Target, Immunity protein 51: MTPLKLVETVPGSFSLLLDAGTTQVDEAVRQLGHEPHGYFWTGIARFLVSTEAASLEGRFSYDPEAGMFCAYGKDRAALEELGALLSAVTRDEDRVRTLVADAQAAGIDLDD

Starting nanobody, numbered sequentially along its chain: EVQLVESGGGVVQPGRSLRLSCAASGFTISKYQMHWVRQAPGKGLEWIGNIARDGNTDYNPSLKSLVTISRDDSTNTLYLQMNSLRAEDTAIYYCARVKRALIGGSGYAIVDSWGKGTLVTVSS

Computed backbone of the complex, before any changes:
Amino acid sequence: MTPLKLVETVPGSFSLLLDAGTTQVDEAVRQLGHEPHGYFWTGIARFLVSTEAASLEGRFSYDPEAGMFCAYGKDRAALEELGALLSAVTRDEDRVRTLVADAQAAGIDLDD
Amino acid sequence: EVQLVESGGGVVQPGRSLRLSCAASGFTISKYQMHWVRQAPGKGLEWIGNIARDGNTDYNPSLKSLVTISRDDSTNTLYLQMNSLRAEDTAIYYCARVKRALIGGSGYAIVDSWGKGTLVTVSS
């Protein structure tokens, strides 16, 4: 699911990755006052899981860098589902605007 | 030069506990996601668990109640505590460093350093 990719880092442990600055919505994110770095996408992912995909709670962990979003763990199916959710957001400016507004209203830090 | 040196293996009786160490040099251990992996005789690699840069741990569900991963940043050392050892825990135990890298301009997460391993034999 572009631009996200899933890699098997060691046998039985997977990493879901997104390179910062590679999405169709990056400019929309900047216009909303945020930088679309790995920490931004981590905030979006946490918010999506808590509000729209509760079945994913606790099934992976996050380890972002400024240049890269990362979610990782043993549960490949959960990481694939998160990847599909994030990929859809990366292609939809209206979706990203709504998510940013709602996350800010909920007090989620999208900047670190 | 990056090095990982496992120690603490040996012959132990079933039901006992054992703590393995992985001494890291050439890098700061808390700046990388670190993993424990084992290979039983005649089998493939089996993931045991990891500790993230922030100290969060995650484990293979089949081993979660038996193992604990920890890290001592002052000695730059990774640990694996194993309890209630069984014959099936006989394996070579490796620690591994995961590095984020760009390959062809695309981000990646790979093991870029392995230790030599330490043998644990669980036998009566």

All structures and binding effects reported here were predicted by computation, not measured.

## Design 1

Binder Gln33, which lay against target Tyr72, was changed to Glu, and Arg100, which formed salt bridges with target Asp63 and Glu65, to Ile. Given these changes, the design was expected to fall far short of the baseline, the starting nanobody, in binding. No reliable complex emerged. Both changes made the binder more negative, which probably suited this acidic patch poorly.

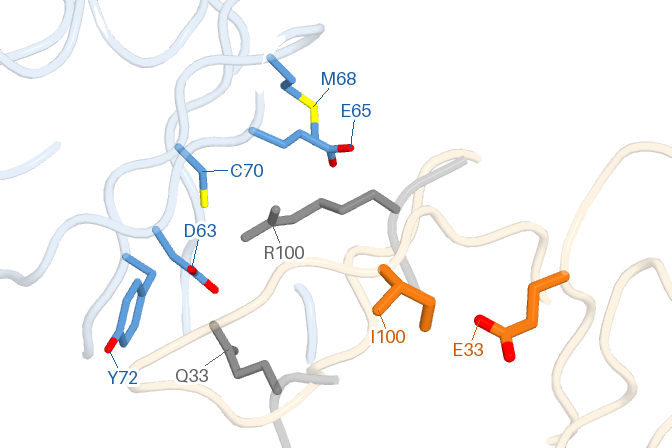
Arg100 to Ile and Gln33 to Glu (old side chains gray, new orange), with target Asp63, Glu65 and Tyr72 in blue. These views use one predicted model apiece and draw its polar contacts as dashes; a bond that most other predictions lack is treated as absent in the text.

## Design 2

Binder Arg53 was changed to Asn and Ser106 to Tyr. The arginine had paired with target Asp63 and Glu65 and hydrogen-bonded to their loop's backbone, while the serine had bonded to target Lys5. Taken alone, this design seemed likely to bind far less tightly than the baseline. Its placement was uncertain, but a short, neutral asparagine presumably could not replace the arginine's network.

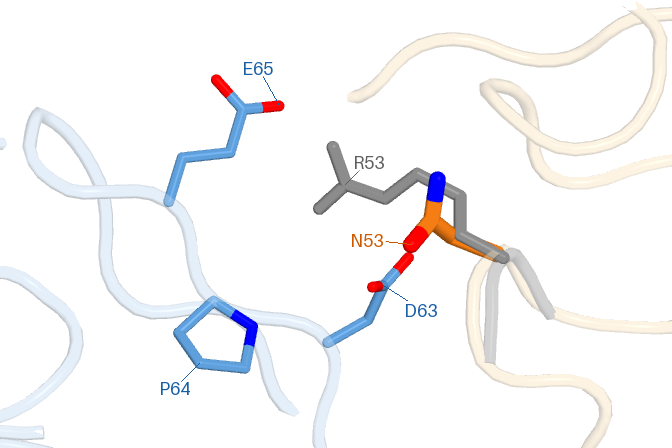
Arg53 to Asn, overlaid on the baseline pose, with target Asp63, Pro64 and Glu65.

## Design 3

In the binder's CDR3, Arg100 was changed to Tyr and Gly107 to Pro. Besides its salt bridges, the arginine had touched target Met68 and Cys70; the glycine backbone had hydrogen-bonded to target Lys5 and Asp19. In the prediction, the pair made the binder bind far better, and this design became the baseline.

Tyr100 lay against target Leu17, Glu65, Met68 and Cys70 and hydrogen-bonded to Asp63, while Pro107 met target Lys5, Leu17 and Met68. Binder Ala52 and Asn56 gained contacts, whereas Gln33, His35 and Ser106 lost some. The rings probably covered the nonpolar patch better, and proline may have stiffened the loop, although their contributions could not be separated.

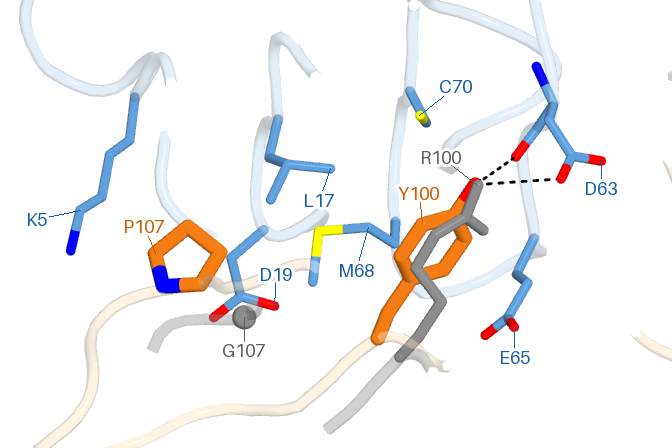
Arg100 to Tyr and Gly107 to Pro, with target Lys5, Leu17, Asp63 and Met68.

## Design 4

Binder Leu102, which touched target Asp19, and Tyr108, which rested on target Lys5 and Val7 and hydrogen-bonded to that lysine, were both changed to Phe. The changes were predicted to reduce affinity greatly compared with the baseline. Phe102 reached target Leu18, Asp19 and Met68, but Phe108 kept no consistent contact, suggesting that the tyrosine hydroxyl had helped anchor the ring.

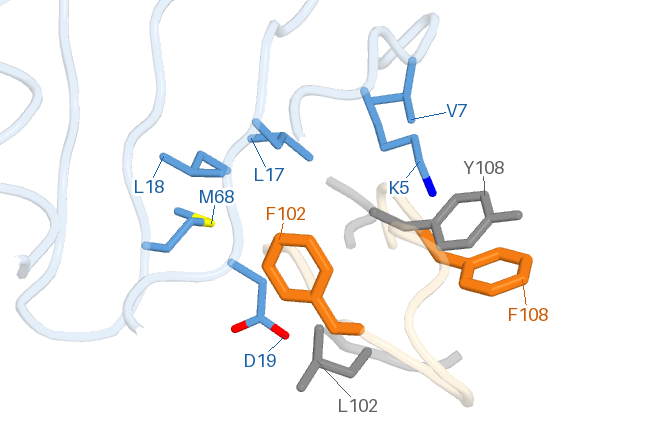
Leu102 to Phe and Tyr108 to Phe, with target Lys5, Val7, Asp19 and Met68.

## Design 5

Binder Gln33, now hydrogen-bonded to target Asp63, was changed to Trp, and Asn56, bonded to target Ser61, to Gln. Modelling suggested that this would render the binder far less potent at binding than the baseline. No dependable arrangement was found; the larger side chains may have crowded the interface.

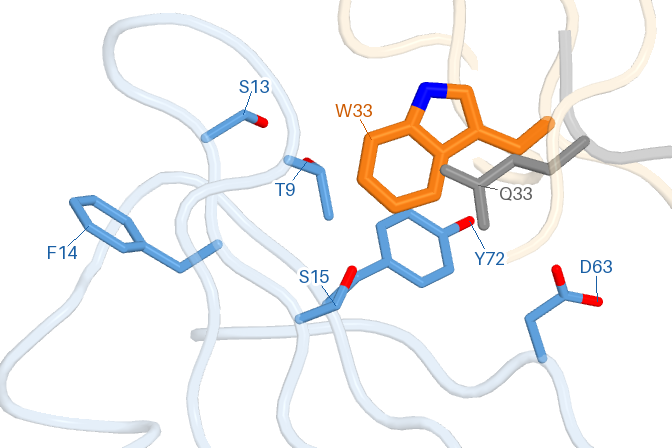
Gln33 to Trp, with target Ser13, Ser15, Asp63 and Tyr72.

## Design 6

Binder Val98, which touched target Thr9, was changed to Gly, and Tyr100, which covered target Leu17, Met68 and Cys70, to Val. Given both changes, binding was expected to fall far below the baseline. The binder could not be placed reliably. Shrinking both side chains probably left nonpolar surface uncovered and sacrificed hydrogen bonding to target Asp63.

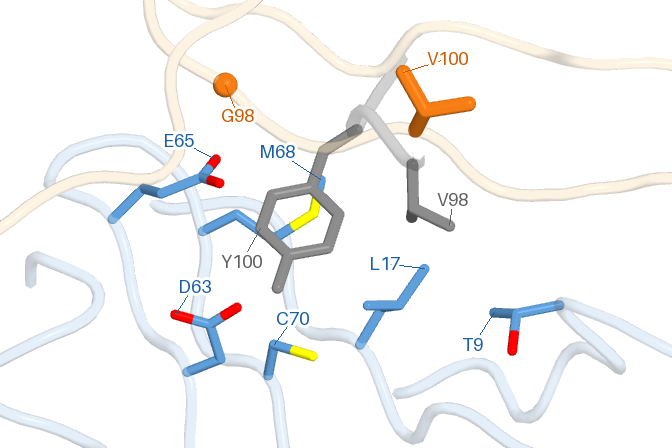
Tyr100 to Val and Val98 to Gly, with target Thr9, Leu17, Asp63 and Met68.

## Design 7

Binder Asp58, which only grazed target Tyr72, Gly73 and Lys74, was changed to Glu, and Tyr100, the partner of target Leu17 and Asp63, to Leu. This design was modelled as binding much less tightly than the baseline.

Glu58 hydrogen-bonded to target Ser61. Leu100 still touched target Glu65, Met68 and Cys70 but not Leu17 or Asp63, and binder Tyr108 lost target Val7. Nonpolar character at position 100 was perhaps insufficient without tyrosine's reach and hydroxyl.

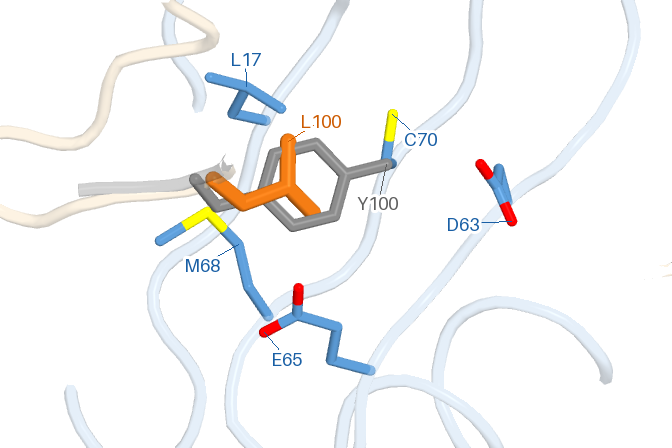
Tyr100 to Leu, with target Leu17, Asp63, Glu65, Met68 and Cys70.

## Design 8

Binder His35, in faint contact with target Val10 and Ser13, was changed to Val, and Val111, similarly near target Thr9 and Val10, to Trp. By computation, these changes made the binder bind far worse than the baseline. The complex was poorly defined, and the slight original contacts did not explain the loss.

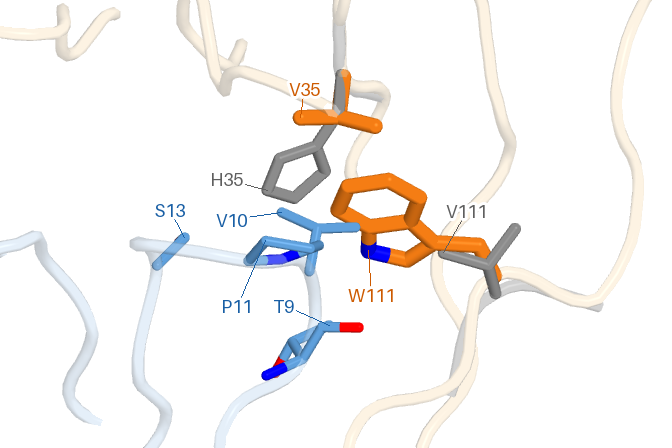
His35 to Val and Val111 to Trp, overlaid on the baseline pose, with target Thr9, Val10 and Ser13.

## Design 9

Binder Asn50, which touched target Tyr72, was changed to Tyr, and Arg53, which bridged to target Asp63 and Glu65, to Ile. Compared with the baseline, the pair was predicted to lower affinity sharply. No trustworthy structure resulted. Isoleucine offers neither charge nor side-chain hydrogen bonds, so the hold on the acidic loop was plausibly lost.

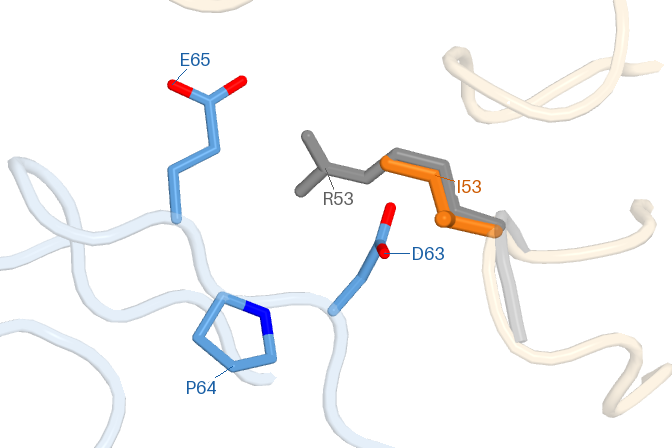
Arg53 to Ile, overlaid on the baseline pose, with target Asp63, Pro64 and Glu65.

## Design 10

Binder Gln33, bonded to target Asp63, was changed to Ser, and Pro107, seated against target Lys5, Leu17 and Met68, to Tyr. The changes appeared likely to leave the binder far less potent at binding than the baseline. Its orientation remained unresolved. Serine may have been too short, or tyrosine too large for the proline's site.

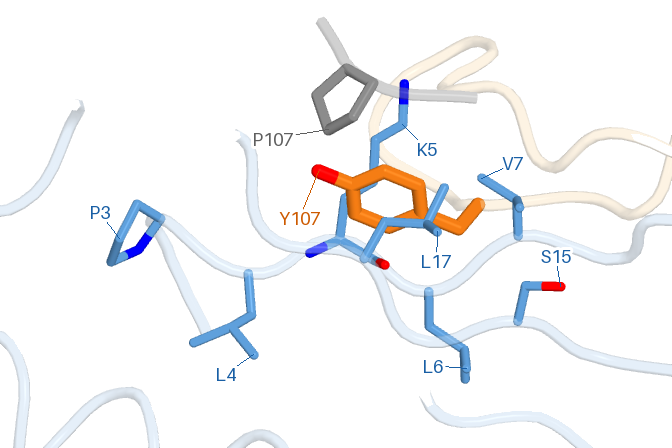
Pro107 to Tyr, overlaid on the baseline pose, with target Lys5, Val7 and Leu17.

## Design 11

Binder His35, which brushed target Val10 and Ser13, was changed to Asn, and Ile110, which brushed target Thr9, to Thr. With these changes, the design was expected to fall short of the baseline in binding. Both new residues remained marginal contacts. The backbone of binder Ala109 gained a hydrogen bond to target Thr9, but binder Tyr100 exchanged packing against target Met68 for Asp63, possibly an unfavorable trade.

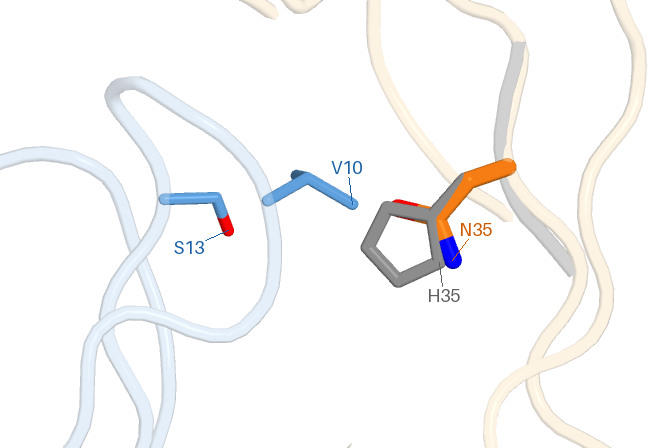
His35 to Asn, with target Val10 and Ser13.

## Design 12

Binder Tyr100 was changed to Ile and Pro107 to Trp; both had rested on target Leu17 and Met68. As modelled, this design bound far less tightly than the baseline and had no well-defined position. Although both replacements were hydrophobic, their shapes probably fitted the patch poorly.

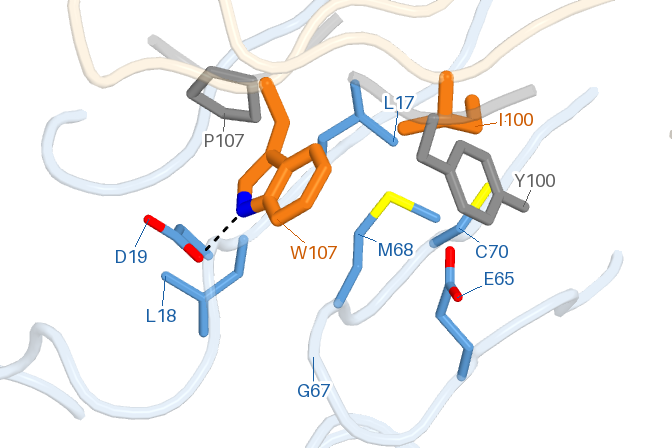
Pro107 to Trp and Tyr100 to Ile, with target Leu17, Met68 and Cys70.

## Design 13

Binder Asn56, hydrogen-bonded to target Ser61, was changed to Arg, and Pro107, against target Lys5, Leu17 and Met68, to Asp. In the prediction, this made binding far worse than the baseline's. New contacts could not be assigned. Aspartate beside nonpolar residues may have been costly to desolvate, and arginine may have overfilled the asparagine's site.

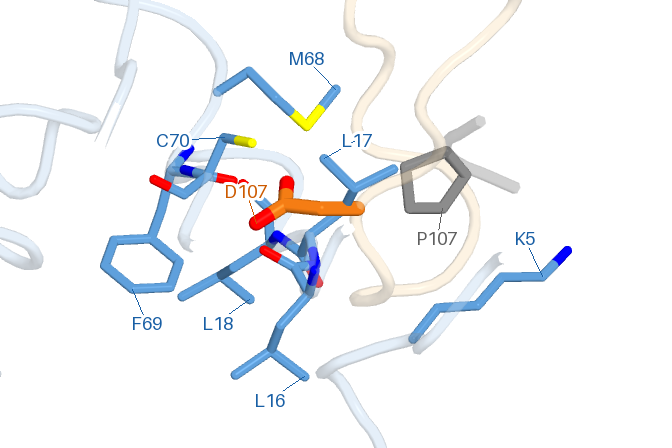
Pro107 to Asp, overlaid on the baseline pose, with target Lys5, Leu17 and Met68.

## Design 14

Binder Ala52, tucked against target Asp63 and Tyr72, was changed to Arg, and Tyr100, over target Leu17, Met68 and Cys70, to Gln. These changes were predicted to reduce affinity greatly relative to the baseline. The binding geometry was uncertain. Arginine may have lacked room despite the nearby acid, and glutamine offered no ring for packing.

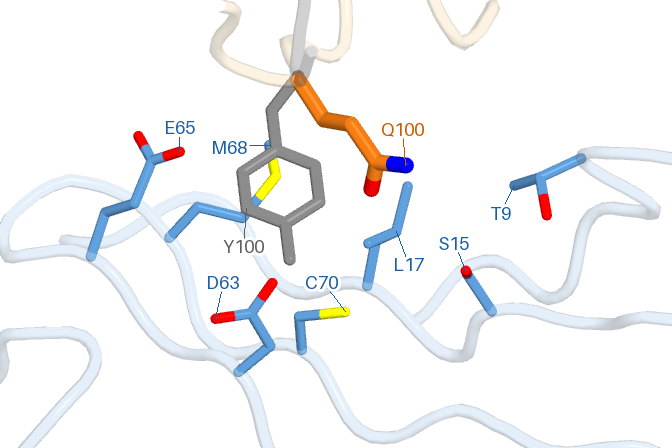
Tyr100 to Gln, with target Leu17, Asp63, Met68 and Cys70.

## Design 15

Binder Val98 was changed to Tyr and Ala109 to Asn; both had touched target Thr9. Modelling indicated that this would render the binder much less potent at binding than the baseline. No convincing complex formed, perhaps because the space around that threonine suited only compact side chains.

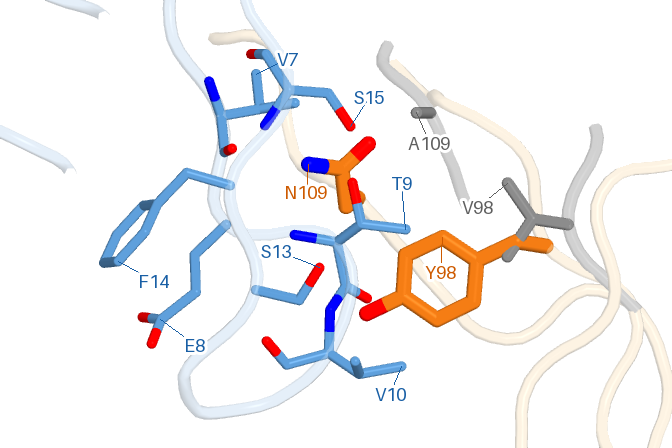
Ala109 to Asn and Val98 to Tyr, overlaid on the baseline pose, with target Val7, Thr9 and Val10.

## Design 16

Binder Pro107, beside target Lys5, Leu17 and Met68, was changed to Glu, and Tyr108, on target Lys5 and Val7, to Ile. Given this pair, the design was expected to trail far behind the baseline in binding. Its placement was unreliable. Any attraction between glutamate and the lysine apparently failed to offset the loss of both rings.

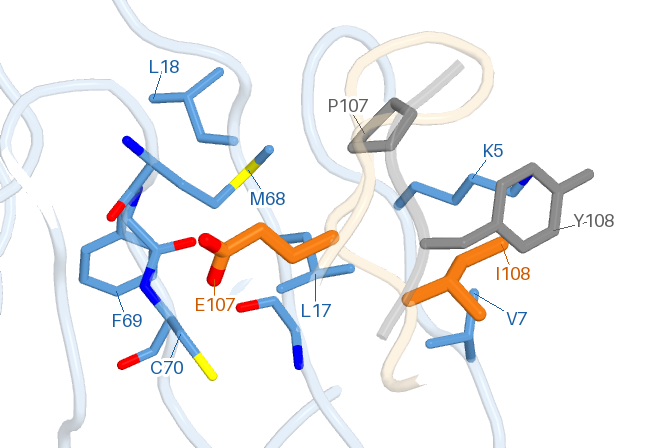
Tyr108 to Ile and Pro107 to Glu, overlaid on the baseline pose, with target Lys5, Val7, Leu17 and Met68.

## Design 17

Binder Tyr100, which spanned target Leu17, Asp63 and Met68, was changed to Gly, and Leu102, next to target Asp19, to Ile. The design seemed likely to bind much less tightly than the baseline. No clear binding mode emerged. Removing the tyrosine side chain probably left a cavity, although that change was not tested alone.

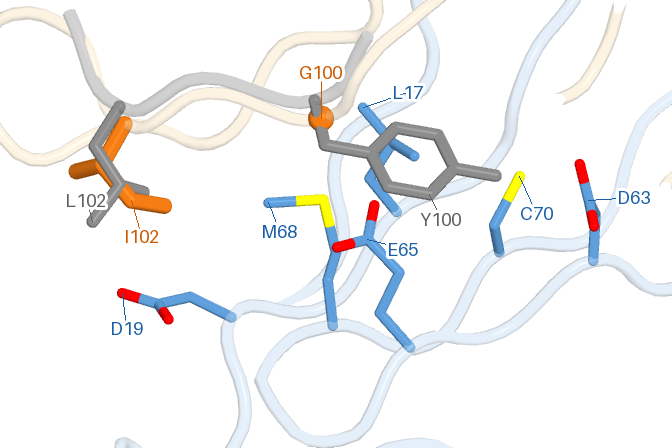
Tyr100 to Gly and Leu102 to Ile, with target Leu17, Asp19, Asp63 and Met68.

## Design 18

Binder Leu102, which touched target Asp19, was changed to Lys, and Ala109, which touched target Thr9, to Leu. By computation, the changes made the binder bind far worse than the baseline. The interface could not be resolved. Lysine could in principle have paired with the aspartate, but leucine may have been too bulky at position 109.

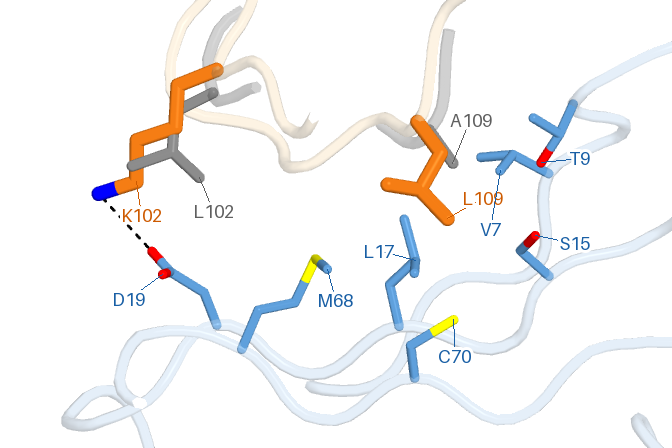
Ala109 to Leu and Leu102 to Lys, with target Val7, Thr9 and Asp19.

## Design 19

Binder Gln33, hydrogen-bonded to target Asp63, was changed to Met, and Leu102, which touched target Asp19, to Arg. Compared with the baseline, the pair was predicted to enhance affinity greatly, and both changes were kept.

Met33 lay against target Asp63 and Tyr72. Arg102 formed a salt bridge with target Asp19 and a hydrogen bond to the backbone of target Gly67. Binder His35 and Pro107 gained packing, while Asn50 and Ala52 lost some. Charge pairing and a flexible nonpolar chain against the target's tyrosine probably helped, but neither change was isolated.

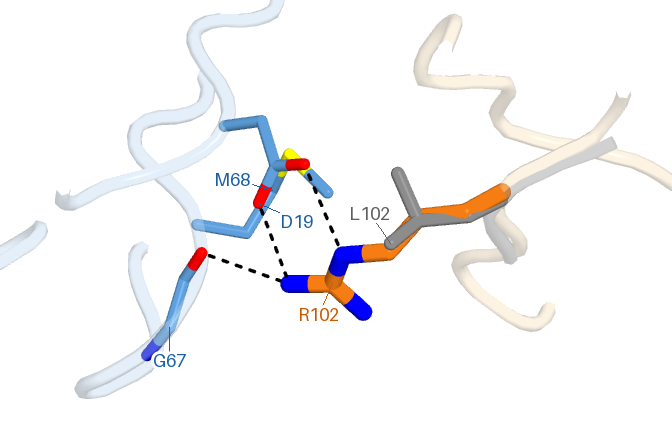
Leu102 to Arg, with target Asp19, Gly67 and Met68.

## What the predictions favored

Design 19 was the best overall and was predicted to bind far better than the starting nanobody. It carried Gln33 to Met, Arg100 to Tyr, Leu102 to Arg and Gly107 to Pro.

Final sequence: EVQLVESGGGVVQPGRSLRLSCAASGFTISKYMMHWVRQAPGKGLEWIGNIARDGNTDYNPSLKSLVTISRDDSTNTLYLQMNSLRAEDTAIYYCARVKYARIGGSPYAIVDSWGKGTLVTVSS

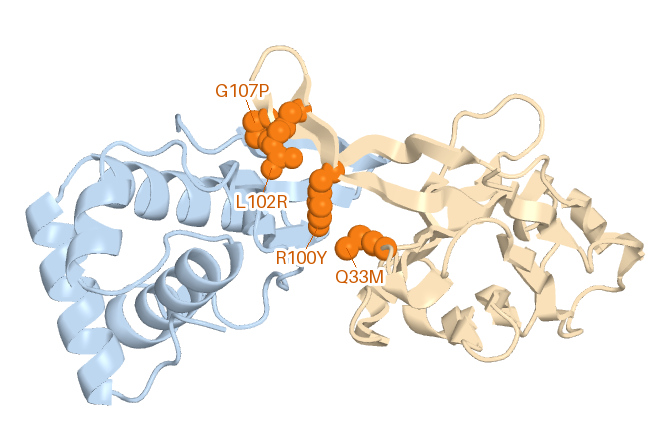
The final complex, with the target pale blue, the binder pale orange and side chains that differ from the start as orange spheres.

The predictions favored rings in the binder's CDR3: Tyr100 covering target Leu17, Met68 and Cys70 while hydrogen-bonding to Asp63, Pro107 on the same patch, and Tyr108 against target Lys5 and Val7. Complementary charges surrounded them, with binder Arg53 at target Asp63 and Glu65, binder Arg102 at target Asp19, and binder Asp58 at target Lys74. Flexible Met33 and small Ala52 on the binder met target Tyr72, and its compact Val98 and Ala109 met target Thr9. Binder Asn56 added hydrogen bonding, and His35, Trp47 and Pro61 added packing.

The predictions disfavored designs that replaced binder Arg53, Tyr100, Pro107 or Tyr108, enlarged positions 52, 56, 98 or 109, or added negative charge near the target's acidic loop. Because every design paired two changes, these single-position preferences remained inferences.